# Editing a minibinder against a GCN5-related N-acetyltransferase

The target was a GCN5-related N-acetyltransferase from Oleidesulfovibrio alaskensis.

Target sequence: MQKTTQTPVVHMMRPHEAGAVCALIAEVFDEFVAPEYCAAGAAHFHTFVQPDVLQGRIADGGMVFVAYMGDELAGIIEMRVCEHVVMLFTAARWQRRGIARRLLDAALEECRALNGTVRRLTVNSSPNAVPVYARLGFIADGPEQERDGIRHTPMTKLCDADAPPAV

Starting binder sequence: MEEFEELRKLFKEVLEKIAEEHKSEEVFREIKKLKERLERFFKGEEKDYREFFRINFYLVKLIRRYGLSEERKLLKIIRFLYLKIVE

The two are predicted to dock like this:
């Protein structure tokens, strides 16, 4: 007897998906992150996640991966130039199912295909996400910071170690 | 229209500008590889979004590493080209 287990399907965001991706980001942000932002900061974030603004960041060397549970968009990761996690969001109903790990692994695999190695990643984590990033191998670089009513913790993950530089 | 062909030509001009300013064997090899990928993509041998993303990523990387005083101008051109293609 075989069990069929629903597993996330992860792939690079296609351009036509940008609208749905931005809608998911806004939904999760409003529920879990916005309460820790001032009104101006929240408004800025919403401008930041408009579809054409997101596509512009991809044009500048960013990348976005999406995770689906069946036909449902369940999560996203955005990474900047294979150095910095810009955002990592999982839909509330799909959280704690390993989707964040799957998204990070897919983005790292692409970065290795592009650059050969990824030595480290950084993130500026919201307070509620610090445990998520810690489970993904990020370590706080120092204490939580606050600027303009926005609390964040800078964190670093060491990835590929001790690779010699190419000549 | 010839918008697609114009975009191809602009990508190639960016690469040739970099090659003219950085006459080293390593830069020439990187430029040659990217030119070959660009030609294959635009001639229709394999057109998919992931390959276009990678070409764009490498081009942005080259501009940032070797673009010199023209870096910001070249990046604006590449952003415009990317957005027109994914439209």
């Amino acid at each position: 007897m075989q069990k069929t287990t629903q597993t996330p399907v992860v792939h690079m965001m296609r351009p036509h998906e940008a609208g749905a991706v931005c809608a998911l980001i806004a939904e999760v942000f409003d529920e879990f992150v916005a309460p820790e932002y001032c009104a101006a900061g929240a408004a800025h974030f919403h401008t930041f996640v408009q579809p054409d603004v997101l596509q512009g960041r991809i044009a500048d060397g960013g990348m976005v991966f999406v995770a689906y549970m069946g036909d449902e968009l369940a999560g996203i990761i955005e990474m900047r130039v294979c150095e910095h996690v810009v955002m990592l969001f999982t839909a509330a109903r799909w959280q704690r199912r390993g989707i964040a790990r799957r998204l990070l692994d897919a983005a790292l695999e692409e970065c290795r295909a592009l650059n050969g190695t990824v030595r480290r990643l950084t993130v500026n984590s919201s307070p509620n996400a610090v445990p998520v990033y810690a489970r993904l191998g990020f370590i706080a670089d120092g204490p939580e910071q606050e600027r303009d009513g926005i609390r964040h913790t800078p964190m670093t993950k060491l990835c590929d170690a001790d690779a010699p530089p190419a000549v | 229209m010839e918008e697609f062909e114009e975009l191809r030509k602009l990508f190639k001009e960016v690469l040739e500008k970099i090659a003219e300013e950085h006459k080293s064997e390593e830069v020439f090899r990187e430029i040659k590889k990217l030119k070959e990928r660009l030609e294959r993509f635009f001639k229709g041998e394999e057109k998919d979004y992931r390959e276009f993303f990678r070409i764009n990523f490498y081009l942005v990387k080259l501009i940032r590493r070797y673009g010199l005083s023209e870096e910001r101008k070249l990046l604006k051109i590449i952003r415009f080209l990317y957005l027109k293609i994914v439209e």

All structures and binding outcomes here were predicted, with no measured affinities behind them.

## Tyr49Phe/Phe57Ile

In the starting design, the first reference, binder Tyr49 on helix 3 rested against target Met12 and Pro15, and binder Phe57 against target Gly61, Cys82 and Leu114. The candidate was a far poorer predicted binder. The pose shifted, with Phe49 meeting target Met12 and Arg14, and Ile57 only target Met63. Isoleucine probably could not cover the surface the ring had spanned, though the lost hydroxyl at position 49 may also have mattered.

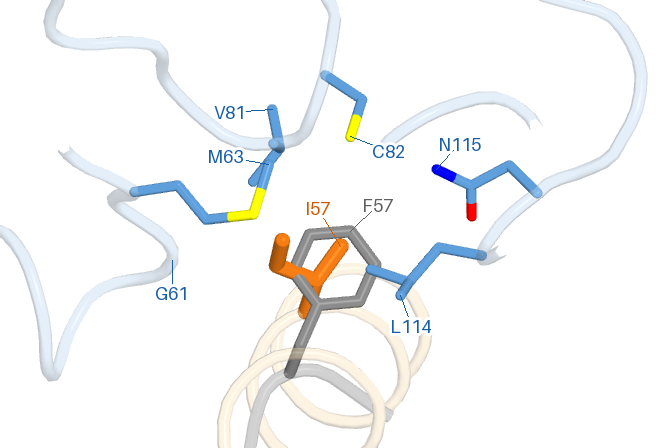
Phe57Ile near target Gly61, Met63, Cys82 and Leu114, with the old side chain gray, the new one orange and target residues blue. These views use one predicted model apiece and draw its polar contacts as dashes; the text follows the consensus of the predictions, so the two can differ.

## Phe57Met/Lys61Arg

Binder Phe57 touched target Gly61, Cys82 and Leu114, while Lys61, a helical turn away, hydrogen-bonded to target Asn115. Together these edits were expected to reduce affinity sharply. No reliable pose emerged. Trading a rigid ring for flexible methionine was a plausible cause, but its effect could not be separated from that of arginine.

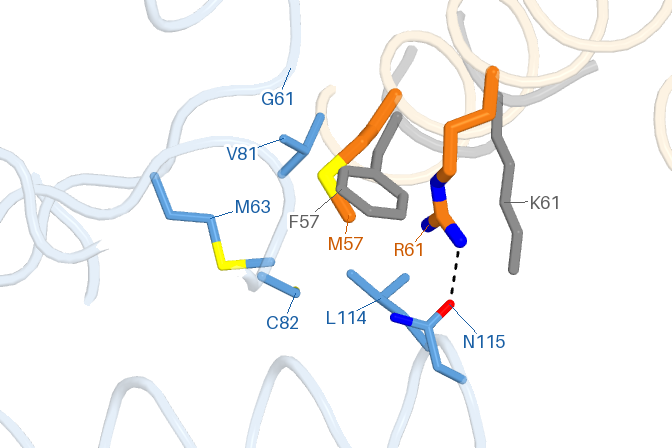
Phe57Met/Lys61Arg beside target Gly61, Cys82, Leu114 and Asn115.

## Asn56Val/Arg64Ser

On binder helix 3, Asn56 and Arg64 hydrogen-bonded to the backbone of target Ala59 and Asp60, respectively. Replacing both was predicted to diminish binding greatly. Val56 only grazed target Ala59, Asp60 and Gly61, and Ser64 made no lasting contact. Valine's side chain cannot donate a hydrogen bond and serine's is short, so the binder probably lost its polar hold on this stretch of backbone.

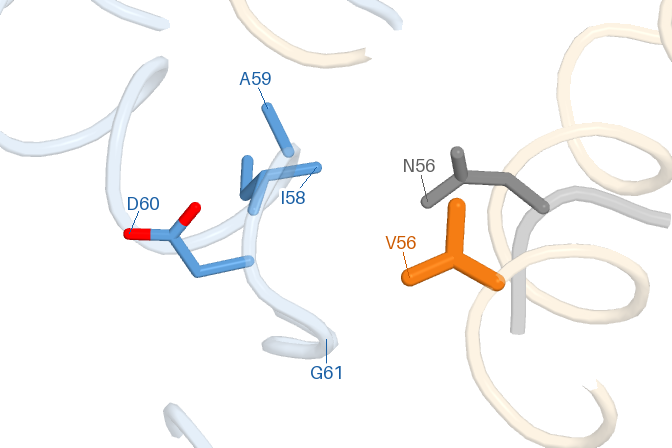
Asn56Val with target Ile58, Ala59, Asp60 and Gly61.

## Glu26Ile/Lys61Tyr

Binder Glu26, on helix 2, had no regular partner on the target, whereas Lys61 hydrogen-bonded to target Asn115. The result was a much poorer predicted binder, which could not be placed with confidence. Tyrosine may have fitted badly where slender lysine had reached, although an effect of Ile26 on the binder's fold remained possible.

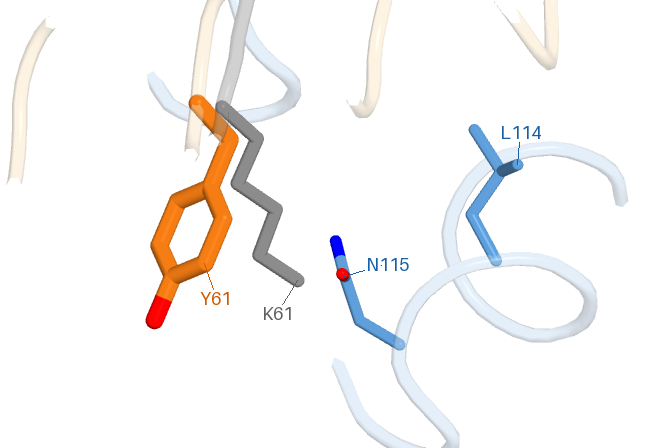
Lys61Tyr next to target Leu114 and Asn115.

## Phe57Leu

This edit changed only binder Phe57, whose ring lay against target Gly61, Cys82 and Leu114. Leucine was expected to reduce affinity severely. The complex had no dependable arrangement from which to read contacts. Since leucine is also hydrophobic, the site appeared to need the size or flat face of a ring as well.

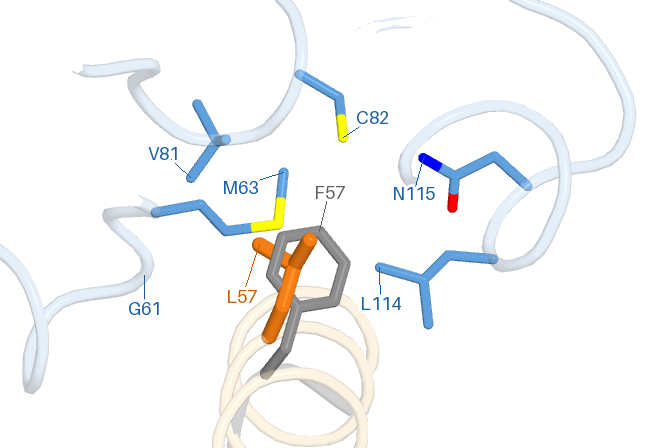
Phe57Leu among target Gly61, Val81, Cys82 and Leu114.

## Tyr49Asn/Val86Thr

Binder Tyr49 and Val86, the latter on helix 4, both leaned on target Pro15, and Tyr49 also met target Met12. The pair of edits was predicted to diminish binding drastically, and the pose became uncertain. Small polar side chains presumably made a weak match for this nonpolar patch, though the share of each edit was unknown.

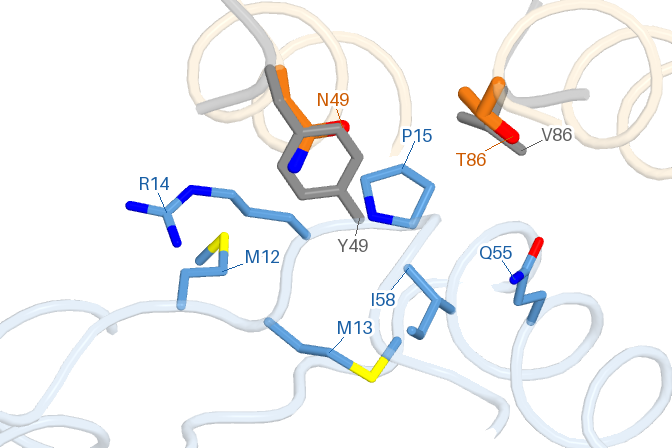
Tyr49Asn/Val86Thr around target Met12 and Pro15.

## Arg79Lys/Val86Leu

On binder helix 4, Arg79 lay over target Gly56 and Ala59 and formed a salt bridge with target Asp60, while Val86 touched target Pro15. These edits made a far poorer predicted binder. Lys79 kept the packing but not the salt bridge, and Leu86 still reached Pro15. Losing the bridge with no new packing at position 79 may have been costly, or the larger leucine may have fitted less well.

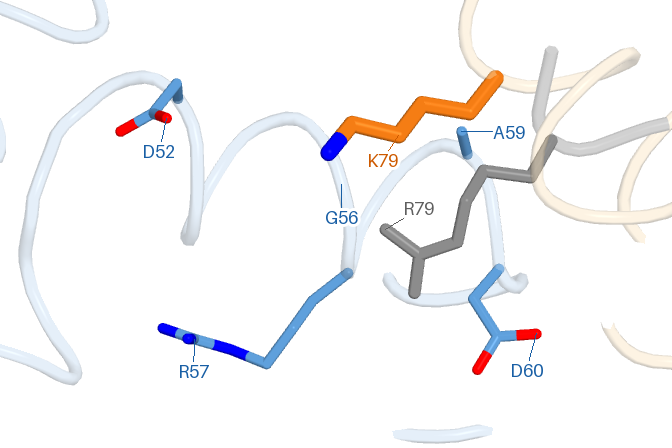
Arg79Lys facing target Gly56, Ala59 and Asp60.

## Tyr58Arg

Binder Tyr58, on helix 3, sat against target Leu114. Arginine was expected to reduce affinity, though less severely than the preceding edits. Arg58 found no stable partner, and binder Arg50 lost its salt bridge to target Glu110. An aromatic face likely suited the target leucine better than a flexible, charged chain did.

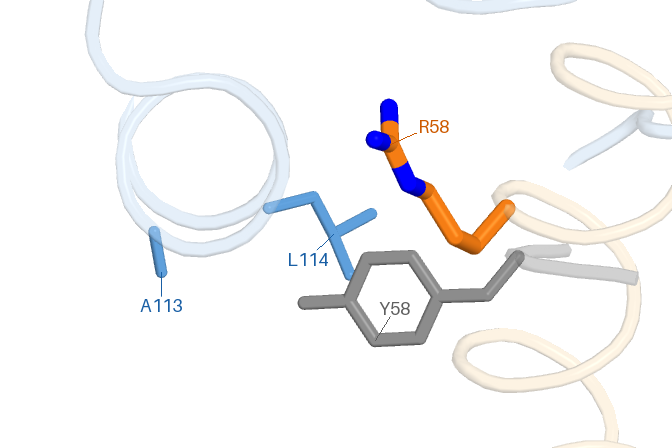
Tyr58Arg beside target Ala113 and Leu114.

## Tyr49Ala/Phe53Leu

Binder Phe53 nestled among target Met12, Ile58, Gly62 and Met63, one turn from Tyr49 on its Met12 and Pro15 patch. Removing both rings was predicted to diminish binding greatly. No convincing bound arrangement remained. The smaller side chains probably left the surface around target Met12 poorly covered, but this candidate did not isolate the role of Phe53.

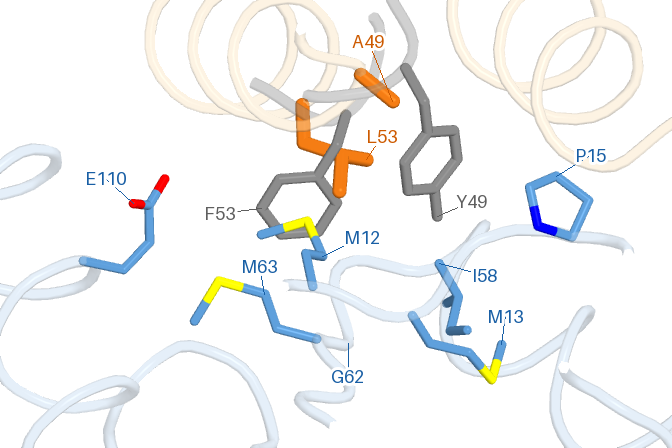
Tyr49Ala/Phe53Leu with target Met12, Pro15, Ile58 and Met63.

## Phe57Val

Valine replaced binder Phe57 at its contact with target Gly61, Cys82 and Leu114. This candidate was a much poorer predicted binder and lacked a trustworthy pose. Valine is short and favors helices only weakly, but since leucine had also fared badly, the missing ring seemed the more general explanation.

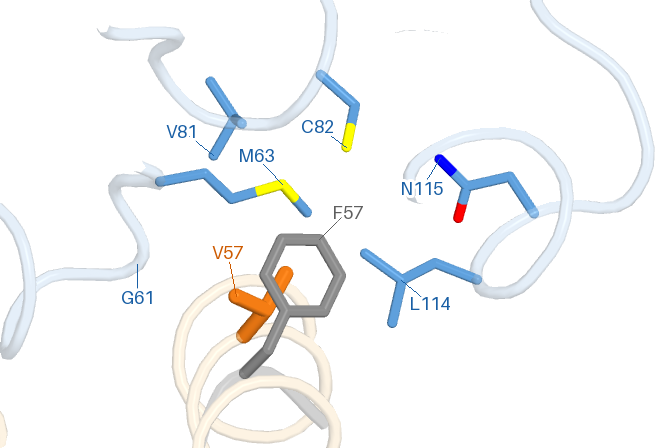
Phe57Val near target Gly61, Met63, Cys82 and Leu114.

## Tyr49Thr

Binder Tyr49, which covered target Met12 and Pro15, was edited alone. Threonine was expected to reduce affinity steeply, and the binder's placement was unresolved. The result suggested that this patch needed the reach and broad surface of a large side chain. The starting design was still the reference.

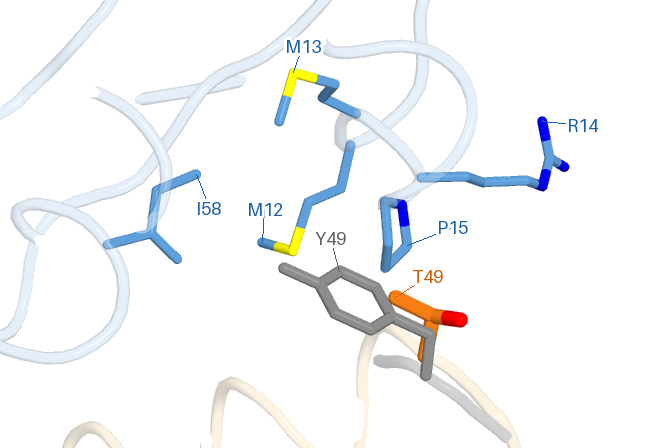
Tyr49Thr alongside target Met12, Arg14 and Pro15.

## Arg79Phe

Binder Arg79 contacted target Gly56 and Ala59 and paired with the charge of target Asp60. Phenylalanine was predicted to boost binding, and this candidate became the reference. The pose moved, placing Phe79 against target Ile58 and Ala59. Binder Tyr49 and Asn56 gained hydrogen bonds to the backbone of target Met12 and Ile58, respectively, while some packing was lost, including that of binder Tyr82 on target Ile58. The ring's nonpolar contact apparently more than repaid the lost salt bridge, a compensation lysine had not offered.

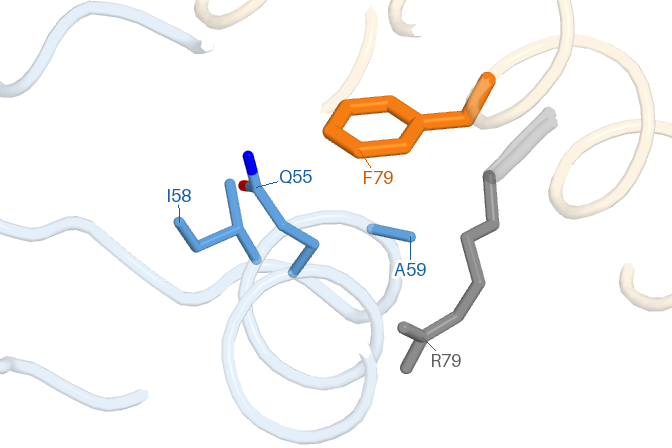
Arg79Phe with target Gln55, Ile58 and Ala59, the old binder superimposed on the new pose.

## Arg72Tyr

In the new reference, binder Arg72 on helix 4 formed a salt bridge with target Asp60. Tyrosine left predicted binding about the same, and the edit was not kept. Tyr72 hydrogen-bonded to Asp60 and rested against it, while binder Lys76 stopped packing against target Gly56 and Ala59. One polar interaction seemed to stand in for the other.

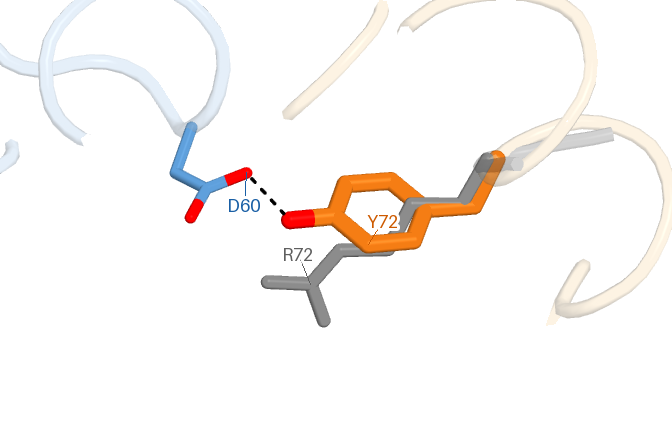
Arg72Tyr opposite target Asp60.

## Arg50Gly/Leu83Asp

Binder Arg50, on helix 3, touched target Met12 and formed a salt bridge with target Glu110; Leu83, on helix 4, lay against target Pro15 and Gln55. The candidate was a far poorer predicted binder than the reference. Gly50 had no persistent contact, and Asp83 retained only Pro15. Glycine may have loosened the helix, and aspartate put a charge beside a nonpolar ring; either could have contributed.

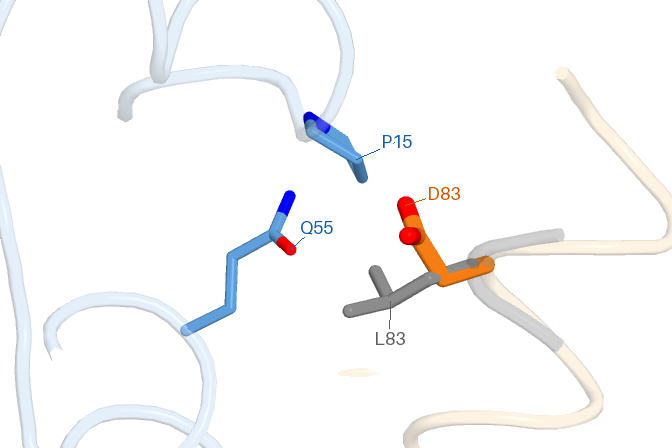
Leu83Asp next to target Pro15 and Gln55.

## Glu6Lys/Phe57Tyr

Binder Glu6, on helix 1, made no sustained contact, while Phe57 now touched target Gly61, Val81, Cys82, Leu114 and Asn115. The edits were expected to enhance affinity, and both joined Arg79Phe in the reference. Tyr57 kept all of that packing except Gly61 and added a hydrogen bond to Asn115, whereas Lys6 stayed out of contact. Retaining the ring while adding a polar group was the likelier source of the gain, but neither edit was tested alone.

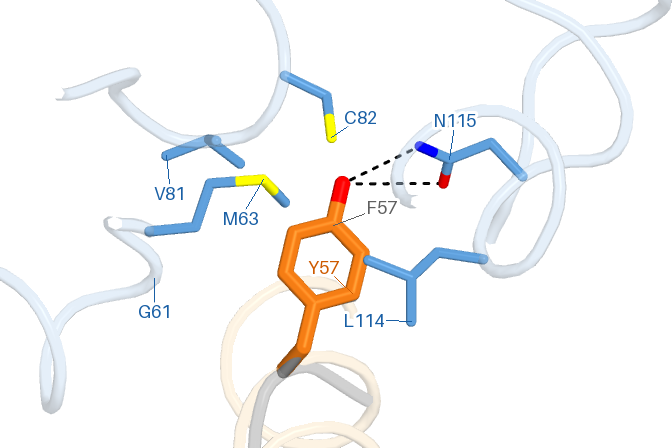
Phe57Tyr among target Val81, Cys82, Leu114 and Asn115.

## Tyr58Lys/Leu83Tyr

Binder Tyr58 rested on target Leu114, and Leu83 on target Pro15 and Gln55. Against the updated reference, this combination was predicted to diminish binding. Lys58 hydrogen-bonded to the Leu114 backbone in place of the packing, and Tyr83 kept the leucine's partners. As with Tyr58Arg, losing the ring was a plausible cost, although extra bulk at position 83 could also have counted.

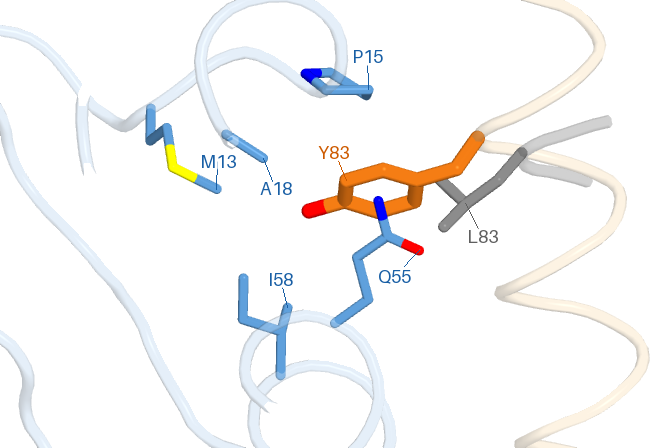
Leu83Tyr near target Pro15, Gln55 and Ile58.

## Glu5Lys/Glu39Asp

Neither binder Glu5, on helix 1, nor Glu39, on helix 2, consistently touched the target. Expected affinity was essentially unchanged, and the reference stood. Lys5 and Asp39 likewise lay outside the interface, which probably explained why even a charge reversal mattered so little.

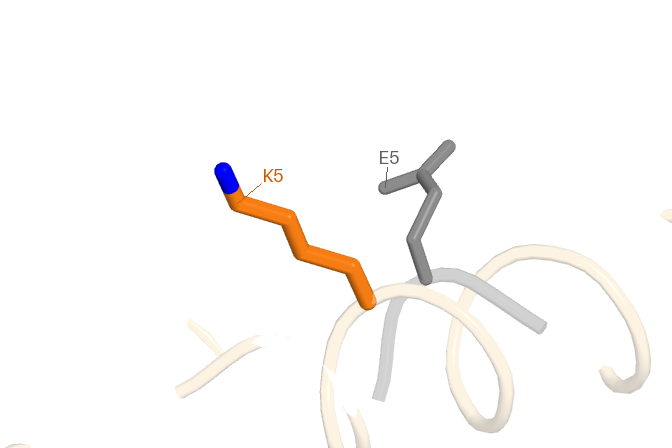
Glu5Lys, with no target residue near enough to be shown.

## The resulting design: Glu6Lys/Phe57Tyr/Arg79Phe

The best design carried these three edits. It was a far better predicted binder than the start, with a confidently modelled interface.

Final binder sequence: MEEFEKLRKLFKEVLEKIAEEHKSEEVFREIKKLKERLERFFKGEEKDYREFFRINYYLVKLIRRYGLSEERKLLKIIFFLYLKIVE

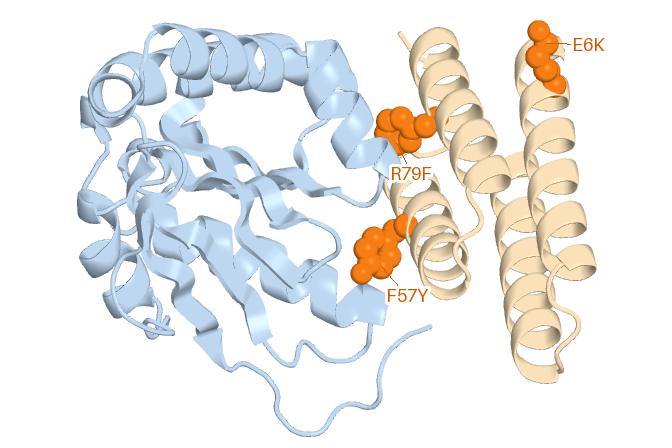
The whole final complex, with the target pale blue, the binder pale orange and side chains that differ from the start as orange spheres.

## What the predictions favored

The predictions favored an aromatic face on binder helix 3: Tyr49 over target Met12 and Pro15, Phe53 among target Met12, Ile58 and Met63, and Tyr58 on target Leu114. The evidence was strongest at binder position 57, where the best design had tyrosine packed against target Val81, Cys82 and Leu114 and hydrogen-bonded to target Asn115. On helix 4, they favored phenylalanine at position 79, against target Ile58 and Ala59, and keeping nonpolar Leu83 beside target Pro15.

Around this core, the best design retained hydrogen-bond donors at binder Asn56, Lys61 and Arg64, although these were only tested in paired edits. Binder Arg54 paired with target Glu110, and binder Arg72 and Lys76 with target Asp60; tyrosine served about equally well at position 72.

The changes to avoid, by these predictions, were aliphatic residues at binder position 57, small ones at 49 and positively charged ones at 58. Less certainly, because they came with other edits, the predictions also disfavored glycine at 50, leucine at 53, lysine at 79 and aspartate at 83.